Antibody variants against a DUF6883 domain-containing protein

The target is a bacterial DUF6883 domain-containing protein, of which the sequence shown may be a single domain.

Target sequence: MRLPNAERALVDLDKLRDYCLNPAHPRGRHKAQVFASALGITAREAAWLRTAFLHAARAGDATPGAADAHGRRYHLDTSIIRPKGSALVRTTWIVRTGEDFPRLSSCYVL

The site is a largely basic surface, met by the VH and VL chains of an antibody Fv.

Starting design: VH: QVQLVQSGAEVKKPGASVKVSCKGSGYTFTGPGIHWVRQAPGQRLEWIGEILLLNRKTKYNQKFKGRVTLTVDISASTAYMELSSLRSEDTAVYYCAREYYDEEEPYYFDIWGQGTLVTVSS VL: DVVMTQSPLSLPVTPGEPASISCRSSQSLLFEDGDDDLNWYLQKPGQSPQLLIYGASKRASGVPDRFSGSGSGTDFTLKISRVEAEDVGVYYCMQWYEYPLTFGQGTKVEIK

Folding the sequences together gives this model.
């Protein structure tokens, strides 16, 4: 299926820079290590990666995930191709309770 | 069965160093990291630091001011914690703990070593 | 550092009765994916800690369903619906939201 209101998807640059691509983040450090080793993507590439994820959100197929008091979750996988290598990347999204658009919650190399 | 087995109790004088081992058995010594936690008598648990098994990167609690060194020998399935410049306040039980990692779940310690008592006395 | 504060610090209980332990953090532990980075551990007498609850409310494998966790943000609760003799020990909350990882003071549960 499509992400709900995918054209209004939000990818917070700081979430990429400070969490998913941050090797010093207690929860994100393993994600960051794999992005660097598999794709050569670090925090310096956060803006590029944000653009890639916004494109994937609008064009790709999402899978519904868990729903709870915080909102409804989705994941969407996209192929990322870099000079160092290529890999499938999972993006996870939440439509928060009281909102009607998806926010990137996490991302990691599969 | 899966377990972490630590080296035996140590008695040290102030200013000395101690090196505690933590051997994994019953599983491939892989996964994201090994953490070290201590518990002084009657006190809360205190996180010392972590070492990631894949790349050997470490993160330390700044309270130890560079007195702690974490290392790992993958071929021996053993992690080590060395604490230098020992003080009487370092008397505690020292635990190693295995980090559980899943990209979409919160983190926790799923397996703990049995603990190693380090006594620092003059 | 995130300060974790438990209450009560000592909790004498009668077997078969419920018990409740509170944990408060000095800042929110709620991660943007909707999970709280809060764990509960039990340290039985003479043993190492063992995991009971992760993500504030998720029971670890093999943990009896009389244990439940609740709360979000800064305020969390561990409940034991019917205390059994094997439940004695010290209960710790712990956060994995930011470095350094920190624990609460512990709550000693004992049979009165």
């Amino acid at each position: 299926m499509r992400l709900p209101n995918a054209e209004r998807a939000l990818v917070d640059l700081d979430k990429l820079r400070d969490y998913c691509l941050n090797p010093a983040h207690p929860r994100g450090r393993h994600k960051a290590q794999v992005f660097a080793s598999a794709l050569g993507i670090t925090a310096r590439e956060a803006a590029w990666l944000r653009t890639a994820f916004l494109h994937a959100a609008r064009a790709g197929d999402a899978t519904p995930g868990a729903a709870d008091a915080h909102g409804r979750r989705y994941h969407l996988d996209t192929s990322i191709i870099r000079p160092k290598g290529s890999a499938l990347v999972r993006t996870t999204w939440i439509v928060r309770t009281g909102e009607d658009f998806p926010r990137l919650s996490s991302c990691y190399v599969l | 069965q899966v377990q972490l087995v630590q080296s035996g109790a140590e008695v040290k004088k102030p200013g000395a160093s101690v090196k505690v081992s933590c051997k994994g058995s019953g599983y491939t010594f892989t996964g994201p990291g090994i953490h070290w936690v201590r518990q002084a008598p009657g006190q809360r648990l205190e996180w010392i630091g972590e070492i990631l098994l894949l790349n050997r990167k470490t993160k330390y609690n700044q309270k130890f001011k560079g007195r702690v060194t974490l290392t790992v020998d993958i071929s021996a399935s053993t992690a080590y914690m060395e604490l230098s410049s020992l003080r009487s306040e370092d008397t505690a039980v020292y635990y190693c703990a295995r980090e559980y990692y899943d990209e979409e779940e919160p983190y926790y310690f799923d397996i703990w070593g049995q603990g190693t008592l380090v006594t620092v006395s003059s | 550092d995130v300060v974790m504060t438990q209450s009560p610090l000592s909790l004498p209980v009668t077997p078969g009765e419920p018990a409740s332990i509170s944990c408060r953090s000095s800042q929110s532990l709620l991660f943007e994916d909707g999970d709280d980075d809060l764990n509960w551990y039990l340290q039985k007498p003479g043993q190492s800690p063992q995991l009971l609850i992760y993500g504030a409310s998720k029971r670890a494998s093999g943990v009896p369903d009389r244990f439940s966790g609740s709360g979000s943000g800064t305020d969390f609760t561990l409940k034991i619906s019917r205390v059994e003799a094997e439940d004695v020990g010290v209960y710790y909350c712990m956060q994995w939201y930011e470095y350094p990882l920190t624990f609460g003071q512990g709550t000693k549960v004992e049979i009165k």

Numbering is sequential along each chain and follows no antibody scheme. The site centres on the target's loop residues His25, Pro26 and Arg27 and the adjoining helical residues Arg29, His30 and Lys31. Around them lie Lys15 and Tyr19 in helical structure, His70 in a loop, and strands bearing Arg73, Arg90, Arg96 and Tyr108. In the starting design, VH mainly engages Arg29, His30 and Tyr108, while VL meets Pro26 and surrounds Arg27 with an acidic CDR-L1.

All structures and changes in binding described here are computational predictions, and none has been measured.

1. The variant with VL F31Q and VL Y99M scores below the starting design. VL Phe31, in CDR-L1, rests against the target's Tyr19, His25 and Arg27, whereas glutamine stays on Arg27 and hydrogen-bonds to His25 but leaves Tyr19. In CDR-L3, methionine keeps the tyrosine's contact with target Pro26 without its hydrogen bond to Arg29. The salt bridges from VL Glu32 to target Lys15 and from VL Asp35 to target Arg27 also disappear, although Glu32 gains a backbone hydrogen bond to Lys15. Flat rings may suit this surface better than flexible chains, but the effects of the two mutations cannot be separated.

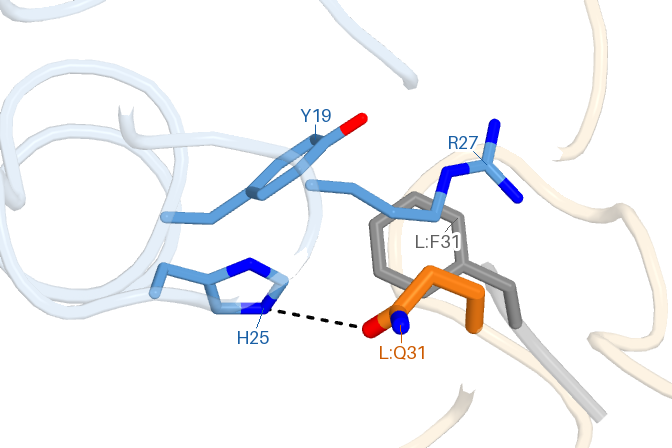
VL F31Q is shown with target Tyr19, His25 and Arg27, the old side chain in gray, the new one in orange and the target's residues in blue. The close-ups each come from a single predicted structure, whose polar contacts are dashed; only those that persist from model to model count as bonds in the text.

2. With VH P32T and VH P106N, the antibody is predicted to bind far more weakly than the starting design. VH Pro32 in CDR-H1 lies against target His30, and VH Pro106 in CDR-H3 grazes target Arg27; neither replacement holds a steady contact. VH Glu103 loses its hold on target Lys31 and Tyr108, and VH Glu104 its hydrogen bond to Tyr108. New contacts from VH Asn55 to target Gln33, and from VH Glu105 to target Tyr19 and Arg27, do not compensate. Since proline restricts the backbone, a change in the shape of CDR-H3 is plausible, though either mutation could contribute.

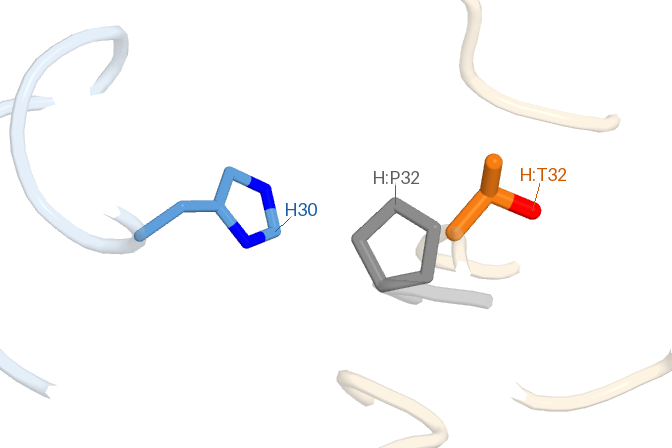
VH P32T is shown beside target His30.

3. Combining VH L52I with VH E104D leaves predicted binding about level with the starting design, which is retained. In CDR-H2, leucine touches both Arg29 and His30 of the target, and isoleucine only His30. In CDR-H3, the shorter aspartate gives up the salt bridge to target Arg90 but still lies against Tyr108 and hydrogen-bonds to it. This suggests that the bridge to Arg90 contributes little.

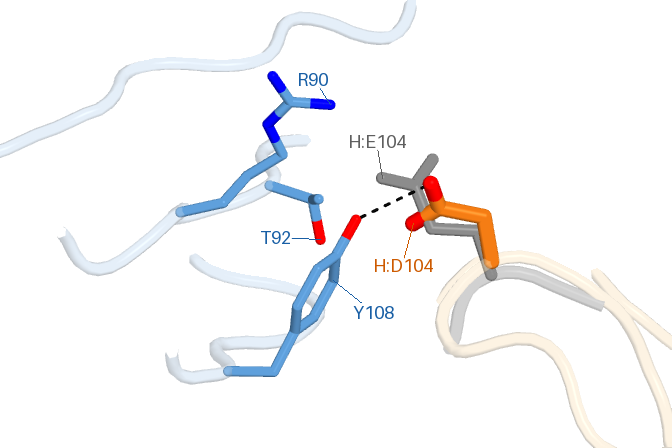
VH E104D is shown with target Arg90, Thr92 and Tyr108.

4. VH Y101S and VH E103W, both in CDR-H3, give a variant that scores about the same as the starting design and is not carried forward. Serine retains little of the tyrosine's contact with target His30. The tryptophan keeps the glutamate's backbone hydrogen bond to target Lys31 and its contact with Tyr108, and spreads over His30 and Lys31 as well. Other packing appears at target Gln33, Arg27 and His70, but VL Asp33 and Asp35 lose their salt bridges to Arg27, and VL Gly34 its bond to His70. The gains and losses appear to cancel.

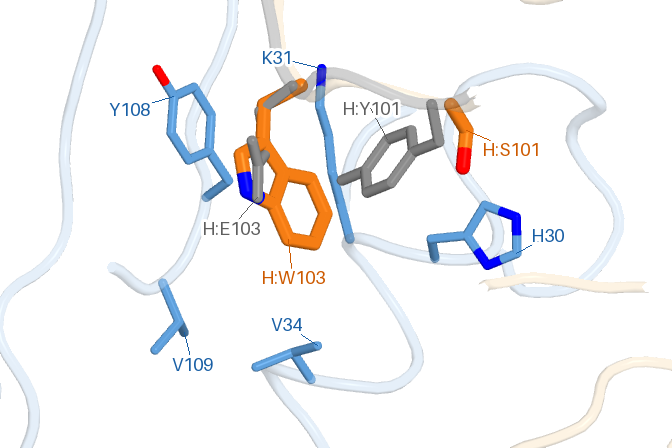
VH E103W and VH Y101S are shown with target His30, Lys31, Val34, Tyr108 and Val109.

5. The single mutation VH L52D scores below the starting design. Leucine lies against target Arg29 and His30, while aspartate forms a salt bridge with Arg29 and a hydrogen bond to Gln33. VH Pro32 also loses its contact with His30. Arg29 is already paired with VH Glu50 and Glu99, so a further carboxylate probably repays neither the cost of shedding its water nor the loss of nonpolar contact.

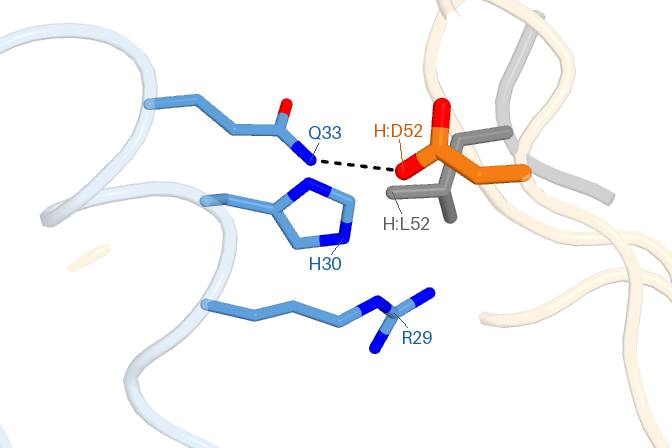
VH L52D is shown with target Arg29, His30 and Gln33.

6. The CDR-H1 pair VH P32L and VH G33A is predicted to bind more tightly than the starting design, and this variant becomes the best design so far. Leucine only brushes target His30, where proline sat against it, and alanine adds a faint contact with target Arg29 that glycine lacked. These contacts do not explain the gain, which may come from the conformation or internal packing of the loop. Both mutations are carried forward.

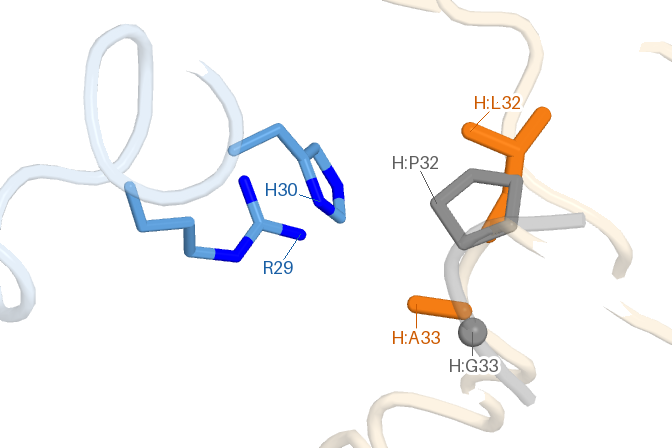
VH P32L and VH G33A are shown with target Arg29 and His30.

7. VL Y99N scores far below the best design so far. The CDR-L3 tyrosine lies against target Pro26 and hydrogen-bonds to Arg29, whereas asparagine scarcely reaches Pro26 and loses the bond. Aromatic faces associate well with proline rings, and a short amide offers neither that surface nor the same reach. Because the mutation stands alone, it gives direct evidence that the prediction depends on this tyrosine.

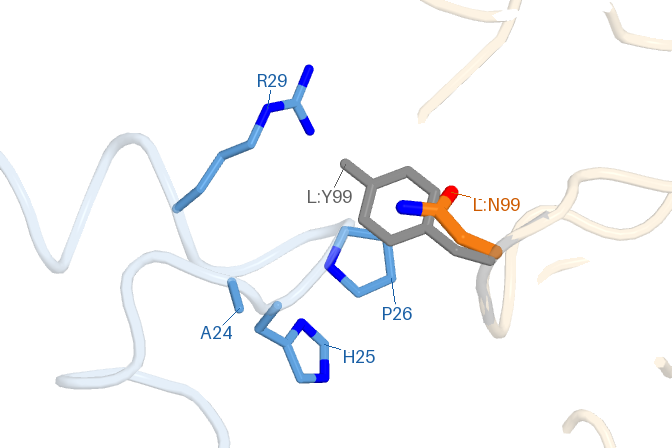
VL Y99N is shown with target Ala24, His25, Pro26 and Arg29.

8. A variant carrying VL D33W is predicted to bind more weakly than the best design so far. The CDR-L1 aspartate forms a salt bridge with target Arg27, makes a backbone hydrogen bond to Arg73 and touches Ser105. Tryptophan lies across target Lys15, Ile94, Arg96 and Ser105 but loses those polar links, and neighbouring VL Glu32 no longer packs against Lys15. In this basic patch, broader contact seems a poor exchange for complementary charge and hydrogen bonding.

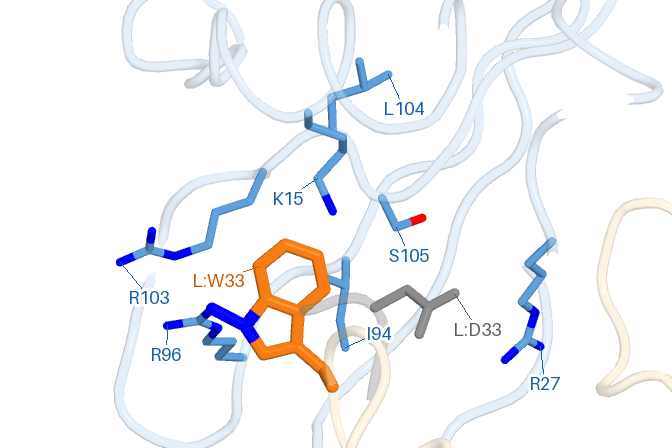
VL D33W is shown with target residues including Lys15, Arg27, Ile94, Arg96 and Ser105.

9. Together, VL F31Y and VL W96F score below the best design so far. Tyrosine keeps the phenylalanine's contacts with target His25 and Arg27 but loses Tyr19. In CDR-L3, the new phenylalanine settles against target Pro26, where tryptophan only skimmed Pro26 and Arg29. Contact with Tyr19 is also lost with VL F31Q, which hints that polar groups fit poorly here, although neither mutation at that position is tested alone.

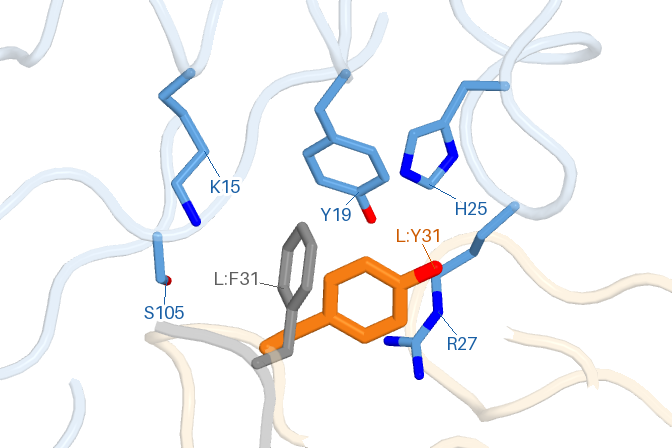
VL F31Y is shown with target Lys15, Tyr19, His25, Arg27 and Ser105.

10. Pairing VH Y107W with VL D36T puts the variant far below the best design so far in predicted binding. The CDR-H3 tyrosine lies against target Arg27 and His30 and hydrogen-bonds to the Arg27 backbone; tryptophan keeps only the packing with Arg27. In CDR-L1, threonine loses the aspartate's marginal contact with target His70. The larger ring may fit badly, or removing the aspartate may alter the shape and charge of CDR-L1, and this variant cannot distinguish the two.

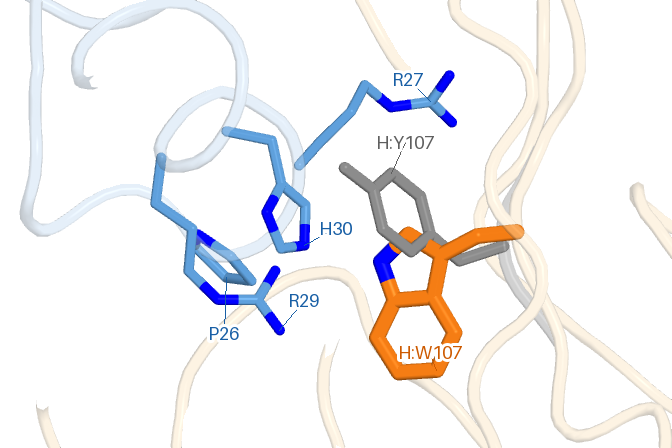
VH Y107W is shown with target Pro26, Arg27, Arg29 and His30.

11. VH H35P with VL G34Y scores about level with the best design so far, and neither is kept. In CDR-H1, proline removes only a glancing contact with target Arg29. In CDR-L1, tyrosine trades the glycine's backbone hydrogen bond to target His70 for contact with Arg27 and a hydrogen bond to the Ser105 backbone. Elsewhere, packing is gained at target His30, Lys31 and His70 and lost at Lys15. VL position 34 apparently has room for a side chain, though opposing effects of the two mutations remain possible.

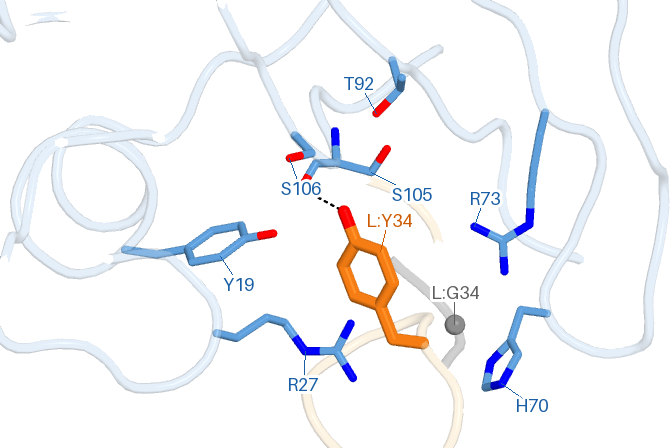
VL G34Y is shown with target residues including Arg27, His70, Arg73 and Ser105.

12. With VL D37K and VL Y97H, the antibody is predicted to bind more weakly than the best design so far. The CDR-L1 aspartate lies against target Arg27 and forms a salt bridge with it, while lysine pairs with target Asp68 and sits near the like charge of Arg73. In CDR-L3, a faint contact with target Pro26 becomes an equally faint one with Ala69. The whole antibody is placed differently, so these are more than local adjustments. Reversing a charge beside Arg27 plausibly disfavors the original arrangement.

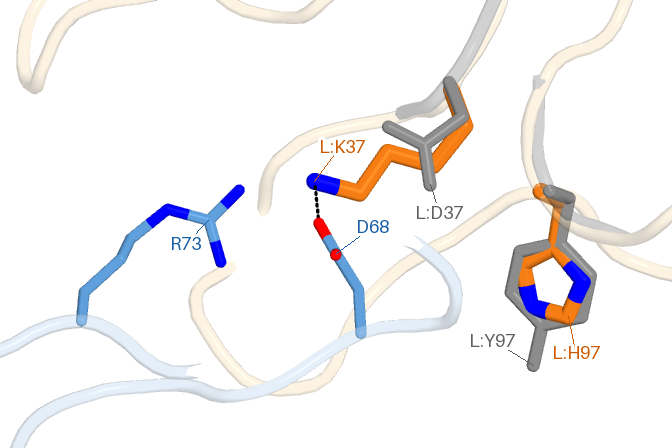
VL D37K and VL Y97H are shown with target Asp68 and Arg73, with the old binder superimposed on the new pose.

13. The CDR-H2 variant with VH E50Q and VH L54S scores far below the best design so far. Glutamine has nearly the shape of glutamate but no charge, and the salt bridge to target Arg29 dwindles to a slight contact. Serine hydrogen-bonds to target Gln33, which leucine hardly reached, while VH Asn55 loses its own bond to that residue. With the exchange at Gln33 looking roughly even, the lost salt bridge is the likelier cause, though it is not isolated.

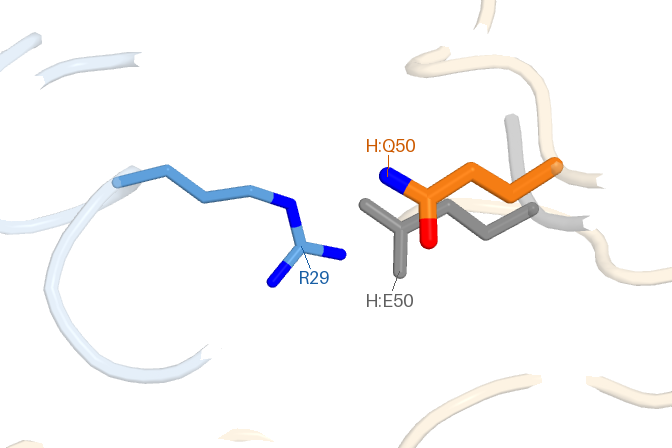
VH E50Q is shown beside target Arg29.

14. VL E32D and VL G34D, both in CDR-L1, score above the best design so far and are carried forward. VL Glu32 pairs with target Lys15 but lies close to the like charge of Asp12; the shorter aspartate avoids that approach and bridges to both Lys15 and Arg96. VL Asp34 gives up the glycine's backbone bond to target His70 to lie against Arg27 in a salt bridge, and VL Asp35 gains a backbone hydrogen bond to Arg27. Better matching of charges is a reasonable explanation, with the credit belonging to the pair.

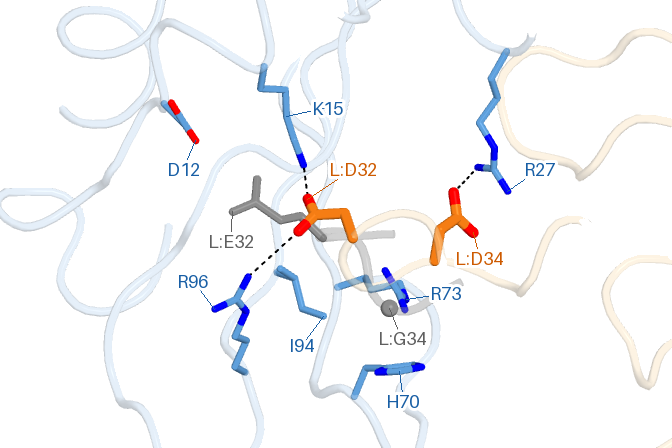
VL E32D and VL G34D are shown with target residues including Asp12, Lys15, Arg27, His70 and Arg96.

15. The variant with VH Y107N is predicted to bind more tightly than the best design so far, and replaces it. Asparagine gives up the tyrosine's packing with target Arg27 and His30, and hydrogen-bonds to the backbone of Pro26 instead of Arg27. Next to it in CDR-H3, VH Pro106 now rests against Arg27, while packing is lost between VH Leu52 and His30 and between VL Asp34 and Arg27. A small polar residue may let the loop seat more comfortably, which would also fit the poor result of the variant containing tryptophan here.

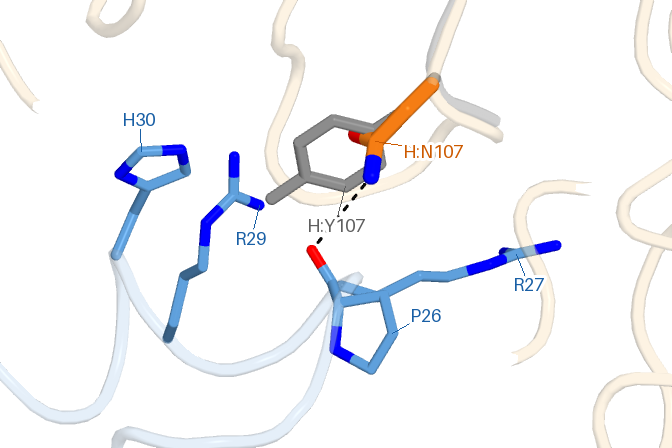
VH Y107N is shown with target Pro26, Arg27, Arg29 and His30.

The best design overall is variant 15, which carries VH P32L, G33A and Y107N with VL E32D and G34D. It is predicted to bind far more tightly than the starting design, and its interface is modelled with confidence.

Final design: VH: QVQLVQSGAEVKKPGASVKVSCKGSGYTFTGLAIHWVRQAPGQRLEWIGEILLLNRKTKYNQKFKGRVTLTVDISASTAYMELSSLRSEDTAVYYCAREYYDEEEPNYFDIWGQGTLVTVSS VL: DVVMTQSPLSLPVTPGEPASISCRSSQSLLFDDDDDDLNWYLQKPGQSPQLLIYGASKRASGVPDRFSGSGSGTDFTLKISRVEAEDVGVYYCMQWYEYPLTFGQGTKVEIK

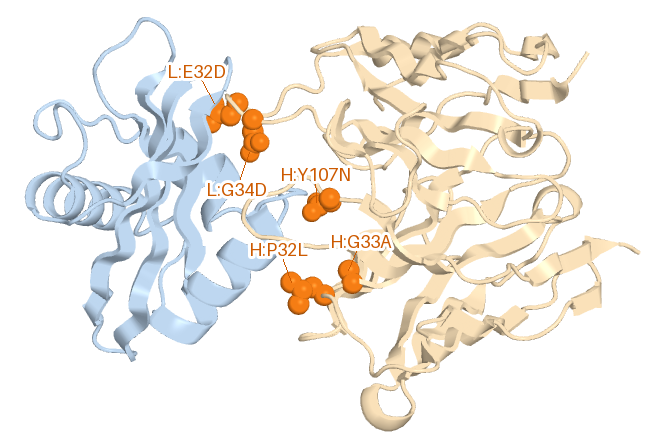
The final complex is shown with the target in pale blue, the binder in pale orange and the side chains that differ from the start as orange spheres.

The predictions favor a binder that meets this target's basic residues with well-placed carboxylates. In the final model, VH Glu50 and Glu99 pair with target Arg29, VL Asp34 and Asp37 with Arg27, VL Asp32 with Lys15, and VL Asp33 with Arg96. Placement seems to matter more than total charge, since the bridge to target Arg90 appears dispensable and an acid at VH position 52 is disfavored.

Among these charges, the predictions favor VL Tyr99 against target Pro26 and, less certainly, VL Phe31 against Tyr19, His25 and Arg27. They also favor a nonpolar side chain at VH position 52, leucine and alanine together at VH positions 32 and 33, and a small polar asparagine at VH position 107 that reaches the target's backbone. A short amide at VL position 99 and a bulky aromatic at VL position 33 are best avoided. On the weaker evidence of paired mutations, so are neutralizing VH Glu50, reversing the charge of VL Asp37, replacing VH Pro106 and enlarging the side chain at VH position 107.